# Tuning a nanobody against YvdT, side chain by side chain

YvdT is a putative helix-turn-helix transcriptional regulator from *Oceanobacillus*. The sequence used here may represent just one domain.

Target sequence: MARISNKKELILESAYQIFKEKGLEDTRVSQIVKKAGIAQGTFYLYYNSKMDVLPDLAQQIISNYTQYLTEHGDIEAGLDANLRLAIDRIFEVNQEDRTIPSIVYAGITRSGDIDKWKVIYRPLYDLIADYLKAAKANGEIREDIHPDYYSEFVISLIESTARGLILFQHSPEEVEKYKEELSSFILNAVSWTPIKVI

Starting nanobody: QLQLVESGGGLVQPGGSLRLSCAASGFFIFLFTMAWVRQPHGKGLEYIATISFLNDEKWYSDSVKGRFTISRDNAKNTLYLQMNSLKPEDTAMYYCARLNVDGSTFEIDYKGQGTQVTVSS

Predicted structure:
């Protein structure tokens, strides 16, 4: 019999499985604790609600994006290559498991702890900001780009697009078109030609 | 479709080393507790190592603790087992497994076809 390392891990894995089976809205704490084989009071030692579980699950998902880009990205390959890698990975993960957009989106919009969500995203934002900083230093993008702000815009656009593709059930062909258009949109937003303000 | 494909087995002398790999498809291993299990010829399955869903916490059976190391590369969706100081009693078919929570325990949800490890002179 394989060992279970701690109650928190048991709760999180059980919660993810129930969310996947029933969806976030239809999940009850009683279902989570039944799957985990624990008392309901034990759940409340770690979390105040099913919604309080979401930041820890999102940590797993967002950390996977950062790890993937760290291992497969190459700052010397340029912004367009690394941007495409980020788009491909985030779309792939969201397409494979439709529960993932719900966990992340509902956690942000229905959680009262904005500071925790900032901490979860910080490493991913910093990695994207590093790509933008390198591109700026090499003259690849405009000098007026603010990497710390733009990294948040980039990730937000990618995640929002990935979520929209799930909700509207786009074909694989349409998904690829969205990836192409999103990459182009972001690259043009930071490219050489400044918008002339009158 | 869901697949677990083990590789890296073979014949090795006592005291030698092997590294097993398990390529997963159809799901992401970072969303599950994963395990290596083994089956010596004519015997039952033995859980030898697990790597947790959360924080990559690791567990080892007493028979392999200190000699074997479980790890995973979530980006490549691949599970590994580094086996050092191999002994004849480590001879077995080795399987990669995805675990499911059932009550307060883990059960095998899906298991690969295995890779044979043979330790002999």
């Amino acid at each position: 019999m394989a060992r279970i390392s701690n109650k928190k891990e048991l709760i999180l894995e059980s919660a993810y499985q129930i969310f996947k089976e029933k969806g976030l809205e239809d999940t009850r704490v009683s279902q989570i604790v039944k799957k985990a084989g624990i008392a309901q009071g034990t759940f409340y030692l770690y979390y105040n609600s099913k919604m309080d579980v979401l930041p820890d699950l999102a940590q797993q998902i967002i950390s996977n994006y950062t790890q993937y880009l760290t291992e497969h990205g190459d700052i010397e390959a340029g912004l367009d290559a690394n941007l495409r890698l980020a788009i491909d990975r985030i779309f792939e993960v969201n397409q494979e498991d439709r529960t993932i957009p719900s966990i992340v989106y509902a956690g942000i919009t229905r959680s009262g702890d904005i500071d925790k969500w900032k901490v979860i995203y910080r490493p991913l934002y910093d990695l994207i900001a590093d790509y933008l900083k390198a591109a700026k230093a090499n003259g690849e993008i405009r000098e007026d780009i603010h990497p710390d702000y733009y990294s948040e815009f980039v990730i937000s656009l990618i995640e929002s697009t990935a979520r929209g593709l799930i909700l509207f059930q786009h074909s694989p062909e349409e998904v690829e078109k969205y990836k192409e258009e999103l990459s182009s949109f972001i690259l043009n937003a930071v490219s050489w030609t400044p918008i002339k303000v009158i | 479709q869901l697949q677990l494909v083990e590789s890296g087995g073979g014949l090795v002398q006592p005291g030698g080393s092997l590294r097993l790999s398990c390529a997963a498809s159809g799901f992401f291993i970072f969303l599950f507790t994963m395990a290596w299990v083994r089956q010596p010829h004519g015997k039952g399955l033995e859980y030898i190592a697990t790597i947790s869903f959360l924080n990559d916490e690791k567990w080892y059976s007493d028979s392999v603790k200190g000699r074997f190391t479980i790890s995973r590369d979530n980006a490549k969706n691949t599970l590994y087992l580094q086996m050092n100081s191999l002994k004849p009693e480590d001879t077995a078919m080795y399987y990669c497994a995805r675990l499911n929570v059932d009550g307060s325990t883990f059960e095998i949800d899906y298991k690969g076809q295995g890779t044979q490890v043979t330790v002999s002179s």

Residues are numbered sequentially along each chain, not by an antibody scheme. The site spans the target's N-terminal tail (M1 to N6), a helix bearing acidic E9 and E13 beside L12 and Y16, the region around K35, and helical surfaces near Q60 and V93. All structures and binding effects here are computed, not measured.

Each variant is made from and compared with the current lead, initially the starting nanobody.

## 1. G103→D/S104→D/T105→G

If we introduce G103→D/S104→D/T105→G, the prediction is looser binding. In the lead, binder G103 forms a backbone-to-backbone hydrogen bond with target K35, and T105 rests against target M1. The variant cannot be placed reliably. Losing glycine's flexibility at 103 could strain that bond, but any of the replacements may be responsible.

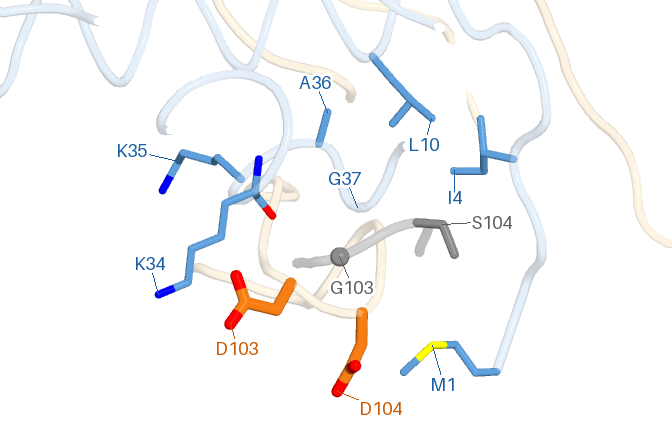
G103→D and S104→D near target I4, L10 and K35, with old side chains gray, new ones orange and target residues blue. Dashes in these pictures mark polar contacts in a single prediction; the description keeps to bonds found in a majority of the models.

## 2. F28→T/F53→Q/D102→Y

Put simply, F28→T/F53→Q/D102→Y is predicted to make this binder stick less tightly. Binder F28 lies against target E92, V93 and E96, and F53 against target L12, E13 and L57, while D102 only grazes target K35. The new contacts are uncertain, but trading aromatic rings for smaller polar groups plausibly sacrifices hydrophobic packing.

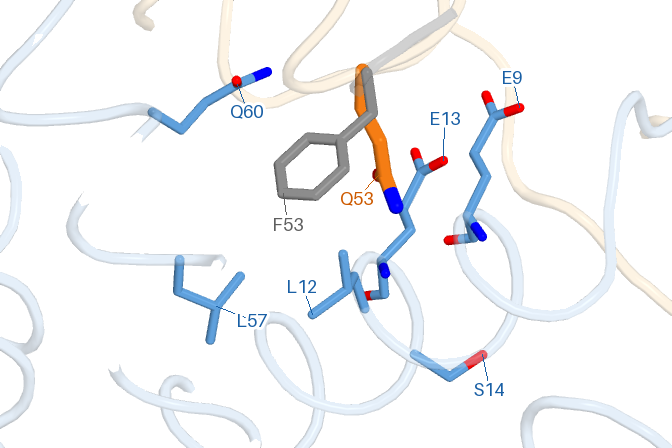
F53→Q, overlaid on the lead's pose, near target L12, E13 and L57.

## 3. L31→Y

Here's my read on L31→Y: probably a loss in predicted affinity. The leucine sits against target Y16. No dependable pose emerges for tyrosine, whose larger, more rigid side chain may not fit there.

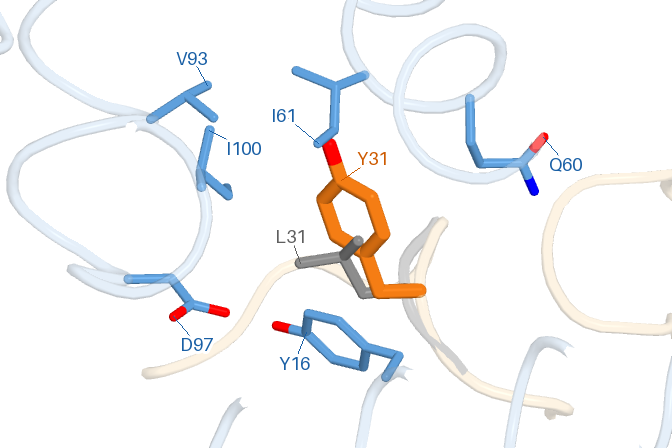
L31→Y, overlaid on the lead's pose, near target Y16, I61 and I100.

## 4. T50→G/L54→F/V101→Y

Model output for T50→G/L54→F/V101→Y: essentially unaltered binding. Binder position 50 stays marginal, while F54 keeps leucine's contacts with target E9 and L12 and reaches target D56. Binder Y101 retains the backbone bond to target K35, trades target E13 for A36, and hydrogen-bonds to target R3. The added contacts bring no clear advantage, so the lead stands.

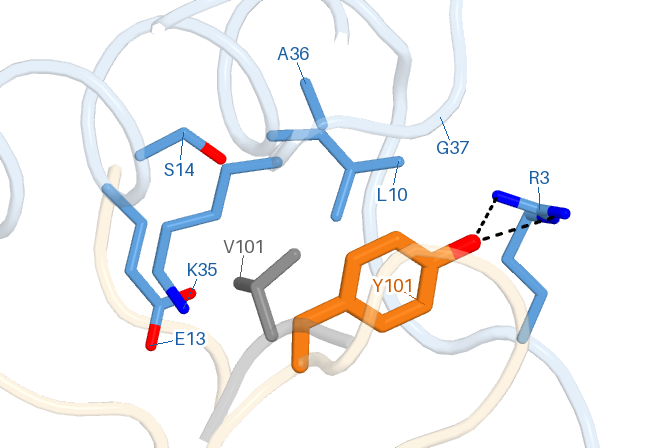
V101→Y near target R3, L10, K35 and A36.

## 5. F28→M/N100→Q

If we introduce F28→M/N100→Q, we can expect steady binding. Methionine covers target E92, V93 and E96 as phenylalanine does, suggesting that this patch accepts a flexible hydrophobic chain too. Binder position 100 only brushes target Q17 and K35 either way. Neither replacement is kept.

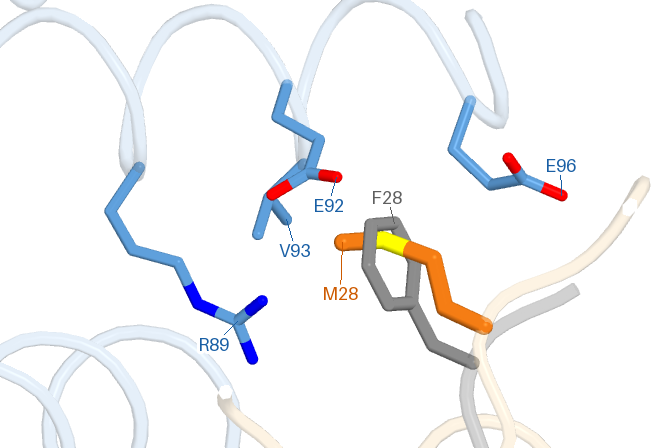
F28→M near target E92, V93 and E96.

## 6. F106→W

Put simply, F106→W leaves the binder's predicted grip about the same. The phenylalanine touches target A2 and I4. Tryptophan's placement is uncertain, so contacts cannot explain the tie, and the lead is unchanged.

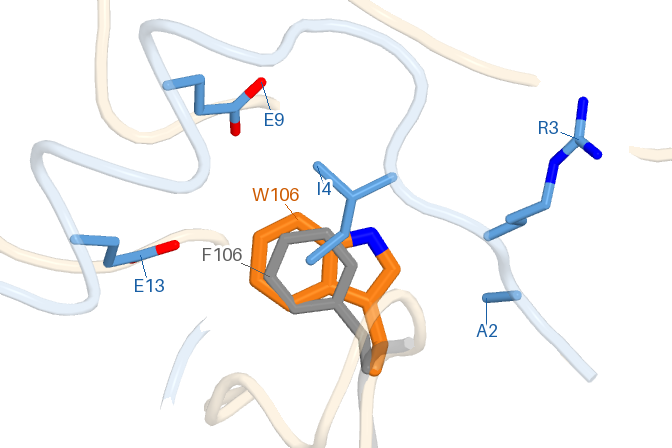
F106→W near target A2, I4 and E13.

## 7. E57→L/F106→Y

My read on E57→L/F106→Y: probably a gain in modelled affinity. Tyrosine preserves the ring's contacts with target A2 and I4, and also meets target E13 with a hydrogen bond, a natural pairing of hydroxyl and carboxylate. Leucine gives up glutamate's hydrogen bonds to target S5 and N6, but removes a negative charge near target E9. Either replacement could help, and this variant becomes the current lead.

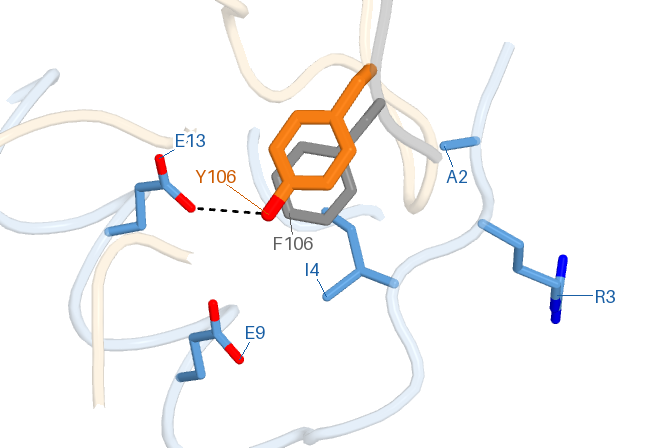
F106→Y near target A2, I4 and E13.

## 8. F30→Y/N55→G/L57→E

Model output for F30→Y/N55→G/L57→E: improved binding. Where binder F30 touches target N64, Y30 also leans on target Q60 and makes a backbone hydrogen bond with it. Position 55 has little contact before or after, though glycine may let the loop relax. Restored binder E57 bonds to target S5 and N6 again and meets I4.

Elsewhere, binder F32 settles against target Y16, and binder D56 comes close to the like-charged target E9. The credit cannot be divided, and all three replacements enter the current lead.

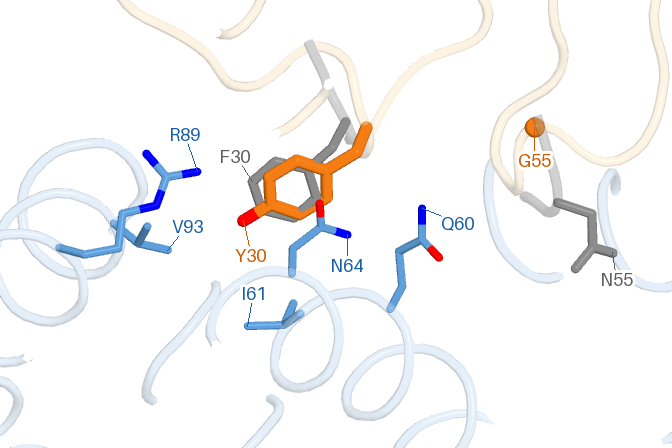
F30→Y and N55→G, shown with target Q60, I61 and N64.

## 9. T50→N

If we introduce T50→N, computed binding holds steady. Threonine has no lasting contact, and asparagine merely skims target A2 and I4. Binder E57 loses its hydrogen bonding to target S5 without evident cost. We keep T50.

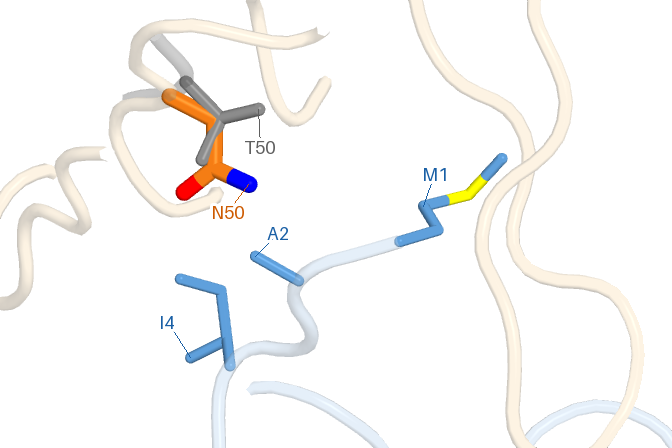
T50→N near target M1, A2 and I4.

## 10. Y30→R/L54→I

Put simply, Y30→R/L54→I is predicted to make this binder stick far less tightly. In the lead, Y30 lies along target Q60 and N64, and L54 against target E9 and L12. The variant has no trustworthy pose. Arginine swaps a ring for a flexible, charged chain, and isoleucine branches closer to the backbone, so either might spoil the fit.

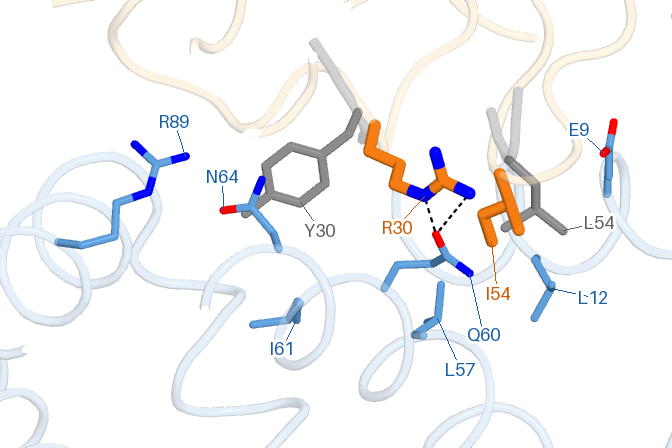
Y30→R and L54→I with target E9, L12, Q60 and N64.

## 11. T105→G

Here's my read on T105→G: probably no real difference in predicted affinity. In the current lead, the threonine only grazes target M1, and glycine makes no consistent contact. There seems little to lose here, and T105 stays.

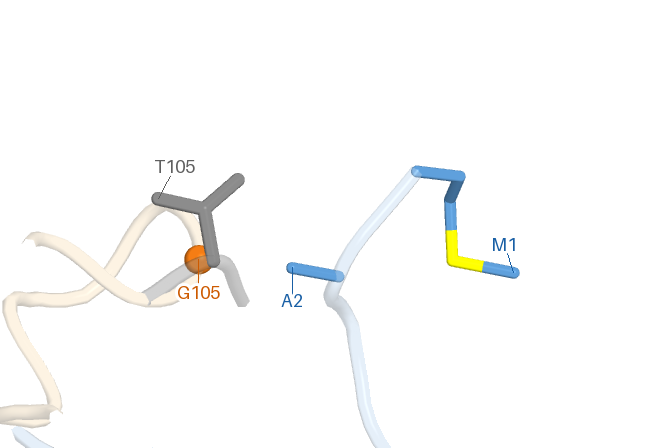
T105→G near target M1 and A2.

## 12. D56→S

Model output for D56→S: improved binding. The aspartate holds a negative charge close to target E9, whereas serine hydrogen-bonds to that same glutamate. Binder Y47 also gains contact with target A2. The likely explanation is that a repulsion has become an attraction, and S56 joins the current lead.

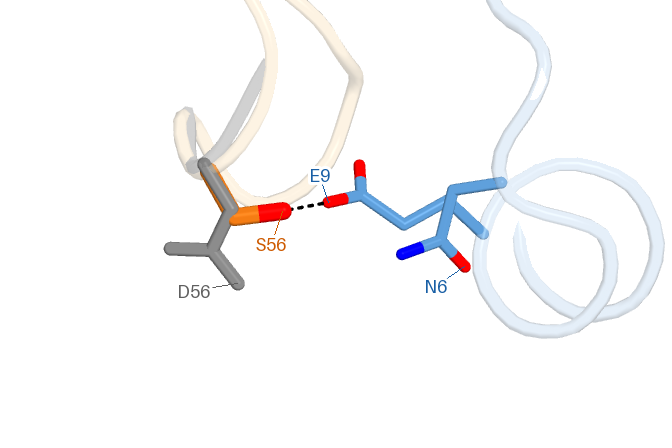
D56→S near target N6 and E9.

## 13. Y30→L/E57→S

If we introduce Y30→L/E57→S, the prediction is much looser binding. Leucine keeps tyrosine's contacts with target Q60 and N64 and adds I61. Serine bonds to the backbone of target I4 but loses glutamate's bonds to S5 and N6. Binder F53 also loses its backbone bond to target Q60. Variant 7 fares well without those same bonds, so their loss alone does not explain the drop.

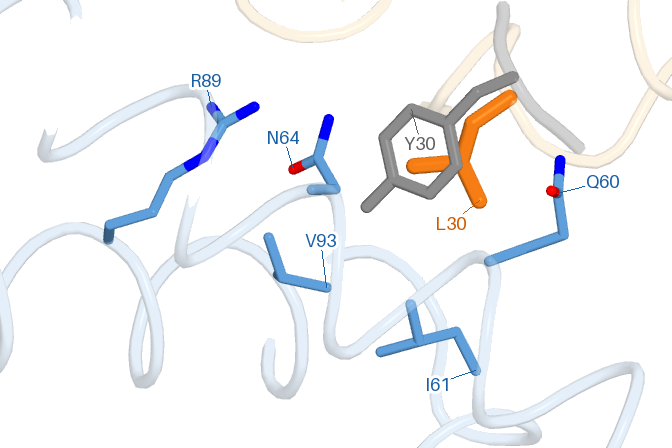
Y30→L near target Q60, I61 and N64.

## 14. F53→L

Put simply, F53→L makes the modelled binder stick far less tightly. The phenylalanine nestles among target L12, E13, Y16 and L57. Leucine reaches only E13 of these, and keeps the backbone bond to target E9 while losing the one to Q60. Being hydrophobic is apparently not enough: this pocket seems to need the ring's size and shape.

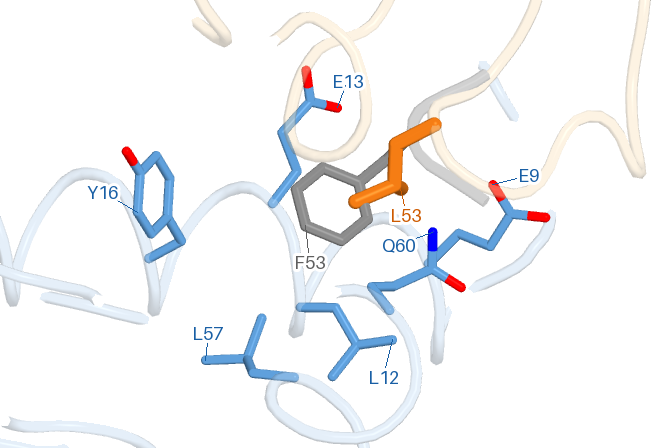
F53→L among target L12, E13, Y16 and L57.

## 15. G26→K/Y30→L/S52→N

My read on G26→K/Y30→L/S52→N: probably a large loss in predicted affinity. Binder position 26 only brushes target E96 either way. Leucine still touches target Q60 and N64, but binder positions 30 and 53 both lose their backbone bonds to Q60. Asparagine keeps serine's hydrogen bond to target E9 but not its contact with I4. Losing the ring at 30 is a recurring suspect, though it is never tested alone.

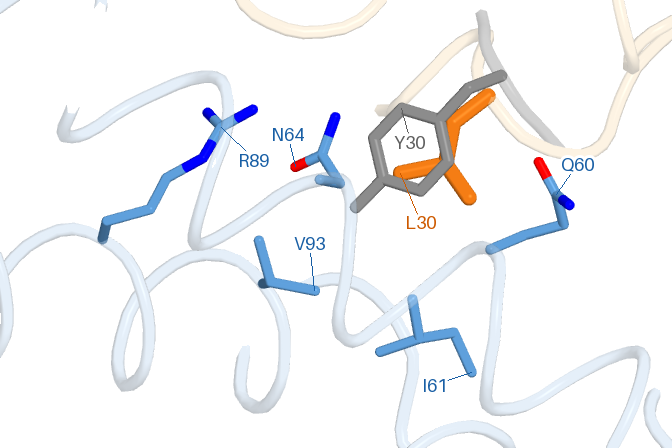
Y30→L with target Q60, N64 and V93.

## The final design

Variant 12 is the best overall, with far better predicted binding than the start. It carries F30→Y/N55→G/D56→S/F106→Y, with position 57 back at glutamate.

Final sequence: QLQLVESGGGLVQPGGSLRLSCAASGFFIYLFTMAWVRQPHGKGLEYIATISFLGSEKWYSDSVKGRFTISRDNAKNTLYLQMNSLKPEDTAMYYCARLNVDGSTYEIDYKGQGTQVTVSS

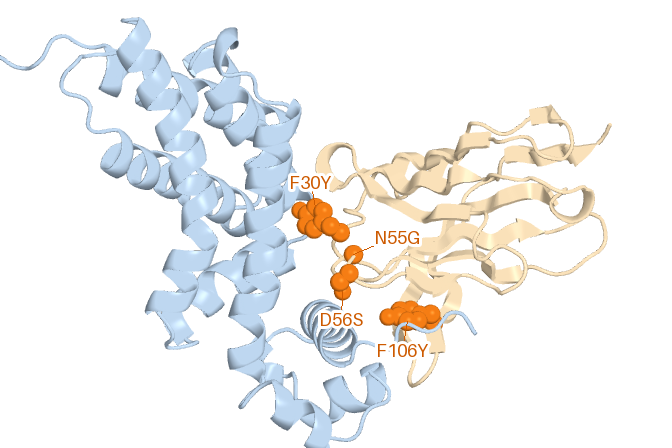
The final complex, with the target pale blue, the binder pale orange and side chains that differ from the start as orange spheres.

## What this target wants

The predictions favor phenylalanine at binder position 53, filling the space among target L12, Y16 and L57, and leucine over tyrosine at binder position 31, beside target Y16. They also appear to favor an aromatic ring at 30, along target Q60 and N64, and a sizeable hydrophobic residue at 28, though that evidence comes from combined replacements.

Around target E9 and E13, they favor neutral hydrogen-bond donors: most clearly serine at binder position 56, and probably tyrosine at 106, alongside T33 and S52. Binder E57 holds the target's tail, and V101 and G103 make backbone bonds with target K35, while binder positions 50 and 105 look tolerant.

For predicted affinity, avoid shrinking the binder's side chain at 53 or placing an acid at 56, and be wary of removing the ring at 30 or putting aspartates at 103 and 104.